Side-chain changes in a minibinder against a HicB-like antitoxin

The target was a HicB-like antitoxin domain-containing protein, or possibly one domain of it: MKFAPKGKGSGVKSHIFKVVIEEDRFEDGRKAYHASCPALWGCHTWGHTAEEALANIQEAVELYVEDLRAAGEPIPVDPDRGAVEWPSPSVAINV

The starting design was a 63-residue helical minibinder: PISLRFLLRIYRILKKNPLSESEKKDLEEIRKKIEEAKASGGDQELAEEILQDYKELMEKMAQ

Backbone model:
Amino acid sequence: MKFAPKGKGSGVKSHIFKVVIEEDRFEDGRKAYHASCPALWGCHTWGHTAEEALANIQEAVELYVEDLRAAGEPIPVDPDRGAVEWPSPSVAINV
Amino acid sequence: PISLRFLLRIYRILKKNPLSESEKKDLEEIRKKIEEAKASGGDQELAEEILQDYKELMEKMAQ
Repeated sequence: MKFAPKGKGSGVKSHIFKVVIEEDRFEDGRKAYHASCPALWGCHTWGHTAEEALANIQEAVELYVEDLRAAGEPIPVDPDRGAVEWPSPSVAINV
Repeated sequence: PISLRFLLRIYRILKKNPLSESEKKDLEEIRKKIEEAKASGGDQELAEEILQDYKELMEKMAQ
């Protein structure tokens, strides 16, 4: 699964991040969905549905990248972990 | 070097999750170690310990 990145206007670069969503279990035994972003260390979220986990990881990736930029740190580009950069704005969809 | 900003970034992400009571306690202990690292001027050995604690917590959450 891949998500639309931080492109916010014409002429900016897009950063695209692979995310992985897997079934899991909460401690109480209810079904959970674990989402992670391999290129961003510590970027893990859980949800009660796949849709919730997807929404949570989208928010987490946005916050992670926002903090990297505010700190002046590079946004990871690591094709082996599914982090790529495009020279223009882009849209990603899940099908 | 591991920055306090980085350690707090991970805290904010993990805290938003539906955590068990045991996981909440583990995360709170990590938060306390981050405050200790801040008070001691950014002790890198403590910061590496915090990263290991995060790794263990995330492995626990994934089970």

The site included a target helix bearing Tyr64 and Asp67, the nearby Glu73, a loop and strand running from Trp41 to Trp46, and Phe26 and Glu27. The binder's first helix lay against the target helix, the loop after it reached toward target Trp46 and Phe26, and its third helix covered target Trp41 and His44. All structures and binding effects described here were computed, not measured.

The first step was Arg9→Phe/Glu21→His/Ala62→Tyr. Arg9, in the first helix, formed salt bridges with target Asp67 and Glu73, while Glu21 in the second helix and Ala62 in the third only grazed the target. The combination was predicted to be deleterious. No reliable binding mode emerged, perhaps because phenylalanine cannot pair with acidic side chains, although the swaps were not separated.

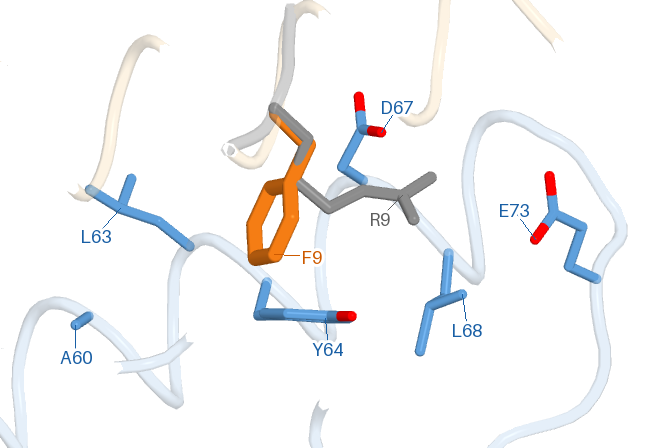
Arg9→Phe near target Tyr64, Asp67 and Glu73, with the old side chain gray, the new one orange and target residues blue. Only one of the repeated predictions is pictured each time, with dashes for its possible hydrogen bonds; only those that persist from model to model count as bonds in the text.

In Ile10→Met/Met58→Gly/Met61→Ile, all three original residues made nonpolar contacts: Ile10 with target Trp41, Gly42 and Tyr64, Met58 with target Trp41, Gly42 and His44, and Met61 with target Trp46. This step was expected to reduce affinity, and the binder's placement became uncertain. Glycine removes side-chain packing and tends to destabilize helices, but either accompanying swap could also have contributed.

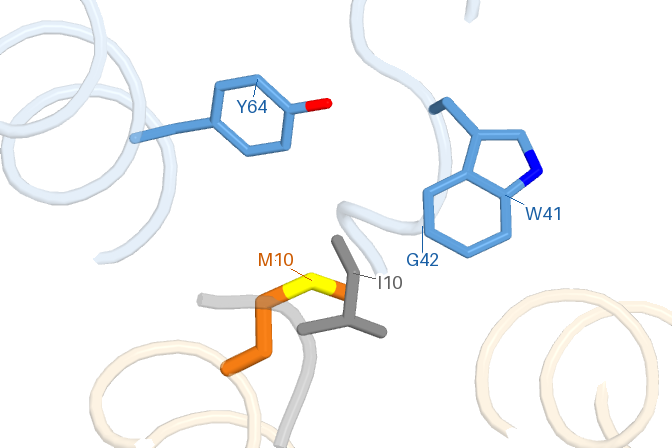
Ile10→Met beside target Trp41, Gly42 and Tyr64.

Lys15→Arg altered a loop residue that had no lasting contact with the target. The swap was predicted to be neutral and was not retained. Arginine likewise found no steady partner, which probably explains why exchanging one positive side chain for another mattered little.

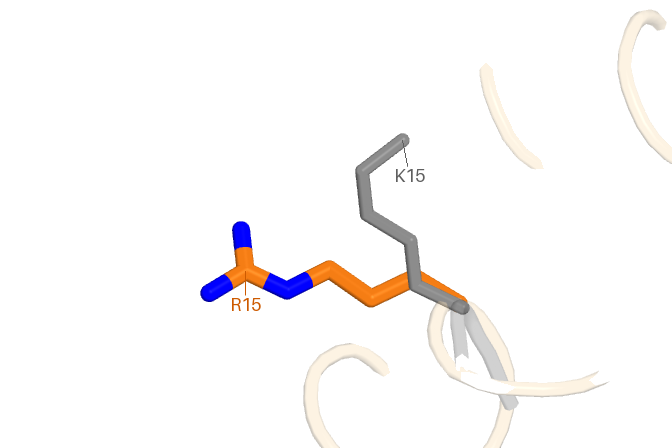
Lys15→Arg, with no target residue close enough to be drawn.

Arg5→His/Arg9→Gln/Glu21→Lys replaced two first-helix arginines that paired with target Asp67, along with a glutamate that brushed target Glu27. The predicted effect was deleterious. The complex could not be modelled with confidence, plausibly because neither histidine nor glutamine offers arginine's reach and dependable charge.

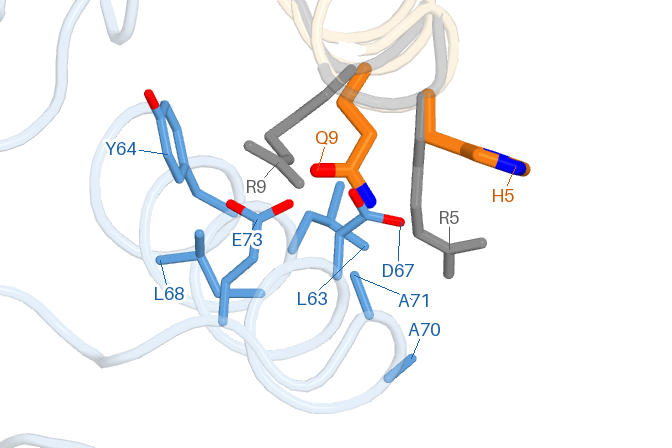
Arg9→Gln and Arg5→His near target Asp67, Ala71 and Glu73.

The next step was Arg12→Lys/Asn17→Arg/Leu19→Gln. Arg12 formed a salt bridge with target Asp67; in the loop, Asn17 hydrogen-bonded to the backbone of target His44 and Trp46, and Leu19 had no regular partner. Affinity was expected to fall, and no clear bound arrangement was found. A long arginine may have fitted poorly where a short amide had met the target strand, though this swap was not tested alone.

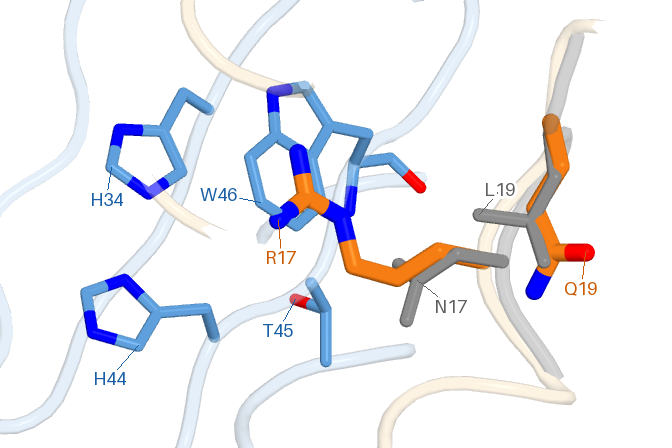
Asn17→Arg and Leu19→Gln with target His44, Thr45 and Trp46.

Arg9→His changed only the residue that bridged target Asp67 and Glu73 while resting against Tyr64 and Leu68 of the target helix. It was predicted to be deleterious, leaving the binding geometry unresolved. Histidine is shorter and mostly uncharged, so the result suggested a need for a long cation here, consistent with the earlier phenylalanine and glutamine variants.

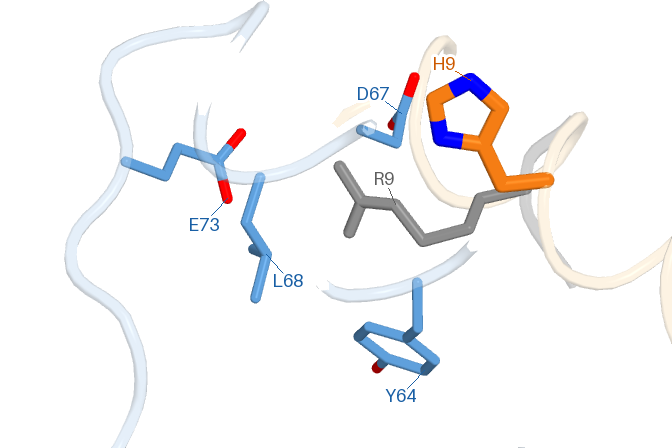
Arg9→His among target Tyr64, Asp67, Leu68 and Glu73.

One helical turn away, Arg5→Phe replaced a side chain that paired with target Asp67 and touched target Ala71. This swap was expected to reduce affinity. No dependable new contacts could be assigned, but the ring presumably failed to compensate for the lost charge pair.

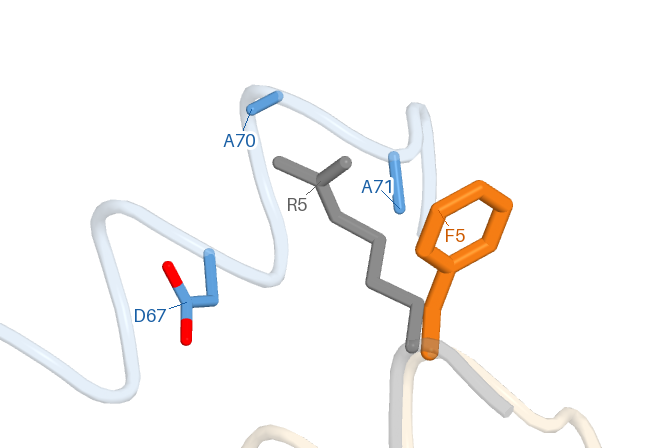
Arg5→Phe beside target Asp67, Ala70 and Ala71.

Ile13→Leu exchanged a first-helix residue lying against target Tyr64 for its isomer. The change was predicted to be deleterious, and the binder had no well-defined position. Since size and hydrophobicity were preserved, the branching of the side chain probably mattered.

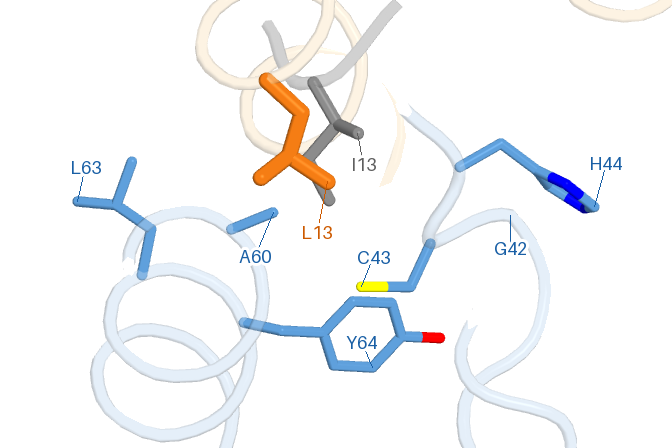
Ile13→Leu near target Cys43, Ala60, Leu63 and Tyr64.

Arg9→Trp/Pro18→Tyr/Glu21→Lys altered the bridging arginine, a loop proline that contacted target Phe26 and Trp46, and the peripheral glutamate. Reduced affinity was expected, so the starting design remained the running best. No trustworthy complex was obtained; loss of the Arg9 salt bridges was again a possible cause, with the other swaps' shares unknown.

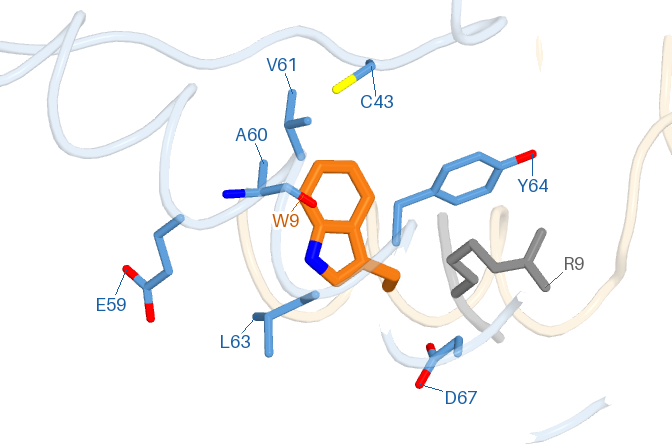
Arg9→Trp with target Leu63, Tyr64 and Asp67.

Met58→Ile changed a third-helix residue that lay across target Trp41, Gly42 and His44. It was predicted to be strongly beneficial, and the variant became the running best. Ile58 packed against target His44 alone, so added contacts did not explain the gain. A compact, less flexible side chain may have settled more readily there while still providing bulk that glycine lacked.

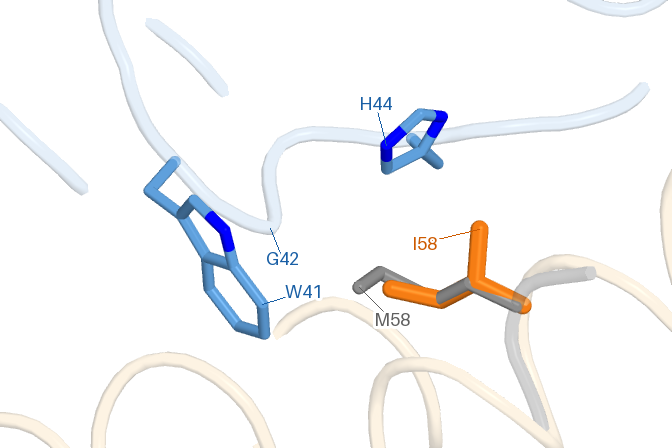
Met58→Ile beside target Trp41, Gly42 and His44.

On this new background, Lys16→Pro replaced a loop residue that formed a salt bridge with target Glu59 and touched target Leu63. The swap was expected to reduce affinity greatly. Its bound geometry was uncertain; the loop, as it then stood, may have tolerated neither the lost charge nor proline's constrained backbone.

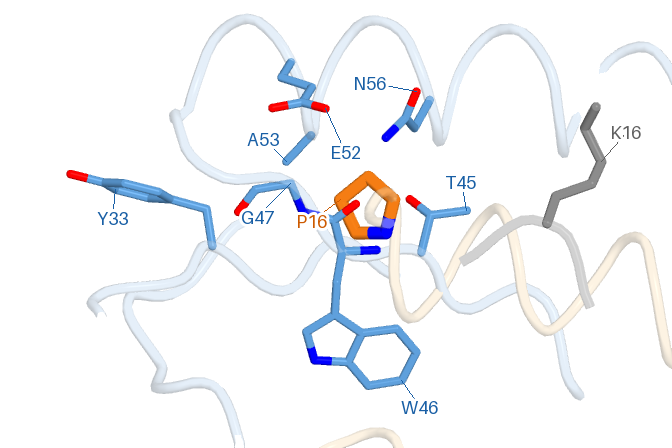
Lys16→Pro with target Thr45, Trp46 and Asn56.

Phe6→His/Arg9→His/Ala62→Leu changed a first-helix contact with target Trp41, the bridging arginine, and an alanine at the fringe of target Asp24, His34 and Trp46. The set was predicted to be strongly deleterious and gave no convincing binding mode. Arg9→His had already been unfavorable alone, and a more polar ring at position 6 may have added to the cost.

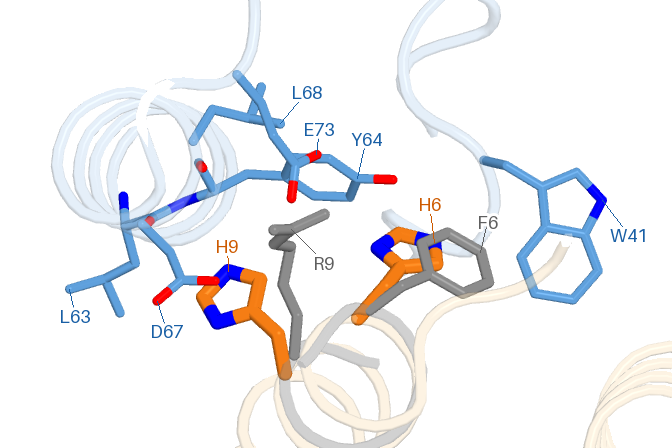
Arg9→His and Phe6→His near target Trp41, Tyr64 and Asp67.

Leu19→Met concerned a loop position that still lacked a steady target contact. A large reduction in affinity was expected, and the variant could not be placed reliably. The contacts offered no explanation.

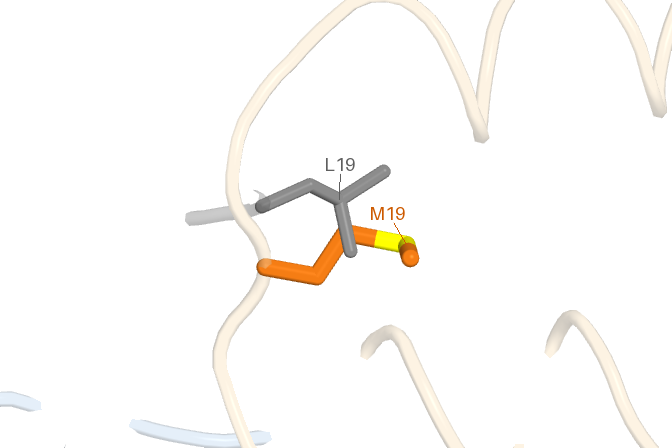
Leu19→Met, with no target residue near enough to show.

Ser20→Tyr replaced a small loop residue that hydrogen-bonded to target Glu27. It was expected to enhance affinity and joined Ile58 in the running best. Tyr20 lay against target Phe26 and Glu27, suggesting that aromatic packing outweighed the lost hydrogen bond. The interface also shifted: Ile13, Leu14 and Lys16 gained packing with target Cys43, His44 and Glu59, respectively. Meanwhile Arg5 lost its packing against target Asp67, and Asn17 lost its hydrogen bond to target His44 and its packing against target Thr45.

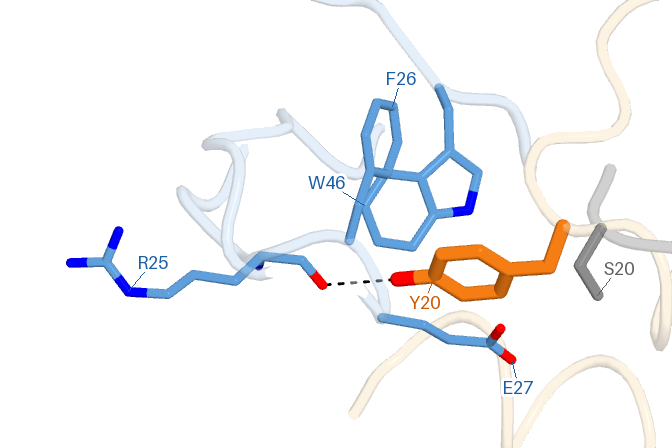
Ser20→Tyr beside target Phe26, Glu27 and Trp46.

Ile13→Val/Asn17→Tyr/Lys55→Met followed. Ile13 now sat among target Cys43, Ala60 and Tyr64, Asn17 hydrogen-bonded to target Thr45, and Lys55 in the third helix leaned on target Trp41. The step was predicted to be strongly deleterious, with no clear bound structure. Valine may have underfilled its site, or tyrosine crowded the target strand, but no single swap could be blamed.

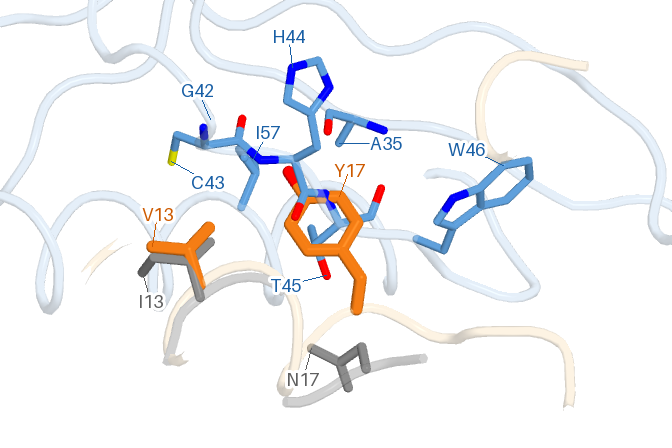
Ile13→Val and Asn17→Tyr near target Cys43, His44, Thr45 and Trp46.

Lys15→Arg/Lys16→Pro/Leu19→Met combined three loop swaps previously tried singly. Lys15 had no steady partner, Lys16 contacted target Glu59 and Leu63, and Leu19 by now touched target Phe26 and Trp46. The combination was predicted to be beneficial and became the running best. Arg15 made a backbone-to-backbone hydrogen bond with target His44 and rested on target Thr45, Pro16 gave up the salt bridge and only skimmed target Trp46, and Met19 met target Phe26 and Arg30. Ile13 gained target Leu63, and Asn17 and Pro18 gained target Trp46, while Asn17 lost its bond to target Thr45 and Tyr20 left target Glu27. Singly, and before Tyr20 was present, one swap had been neutral and two strongly deleterious in the predictions. The loop had probably adopted a new shape that depended on their combination, on Tyr20, or on both.

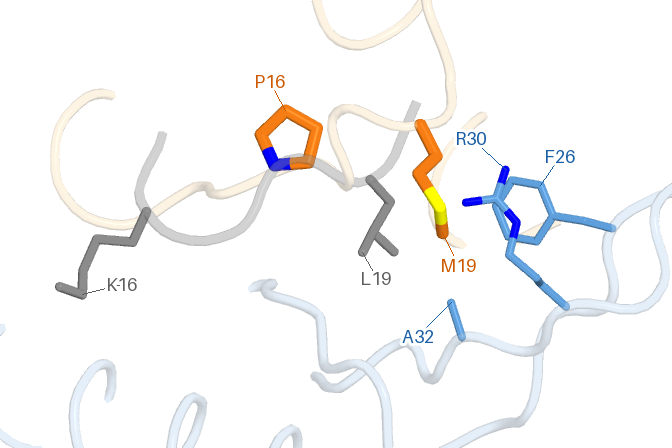
Leu19→Met and Lys16→Pro with target Phe26, Arg30 and Ala32.

The best design overall carried Lys15→Arg/Lys16→Pro/Leu19→Met/Ser20→Tyr/Met58→Ile. Its interface was modelled with confidence, and the swaps together were expected to enhance affinity greatly over the start.

Its sequence was: PISLRFLLRIYRILRPNPMYESEKKDLEEIRKKIEEAKASGGDQELAEEILQDYKELIEKMAQ

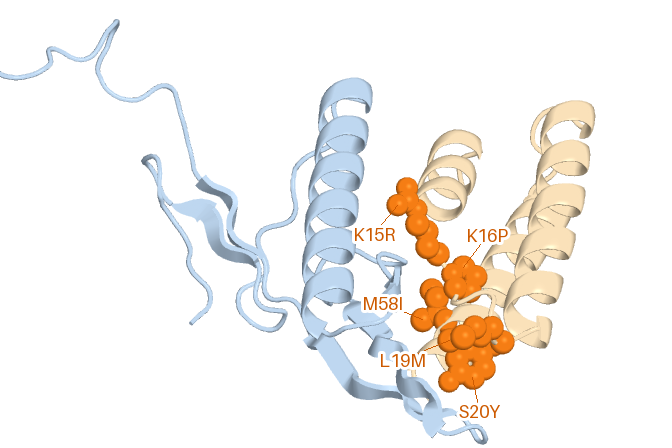
The final complex, with the target pale blue, the binder pale orange and side chains that differ from the start as orange spheres.

The predictions favored long, positive side chains at binder positions 5 and 9, with both arginines facing target Asp67 and Arg9 also reaching target Glu73. Beside them, the favored interface was largely nonpolar: Phe6, Ile10, Leu51 and Tyr54 surrounded target Trp41, Ile13 fitted against target Tyr64 and its neighbors, and Ile58 and Met61 covered target His44. Shape appeared to count, since isoleucine was preferred to leucine at 13 and to methionine at 58. In the loop, the predictions favored tyrosine at 20 against target Phe26, with Arg15, Pro16 and Met19 as a set that brought the backbone to the target strand. They argued against aromatic or uncharged replacements for Arg5 and Arg9, against reshaping Ile13, and against introducing Pro16 or Met19 without the accompanying loop changes.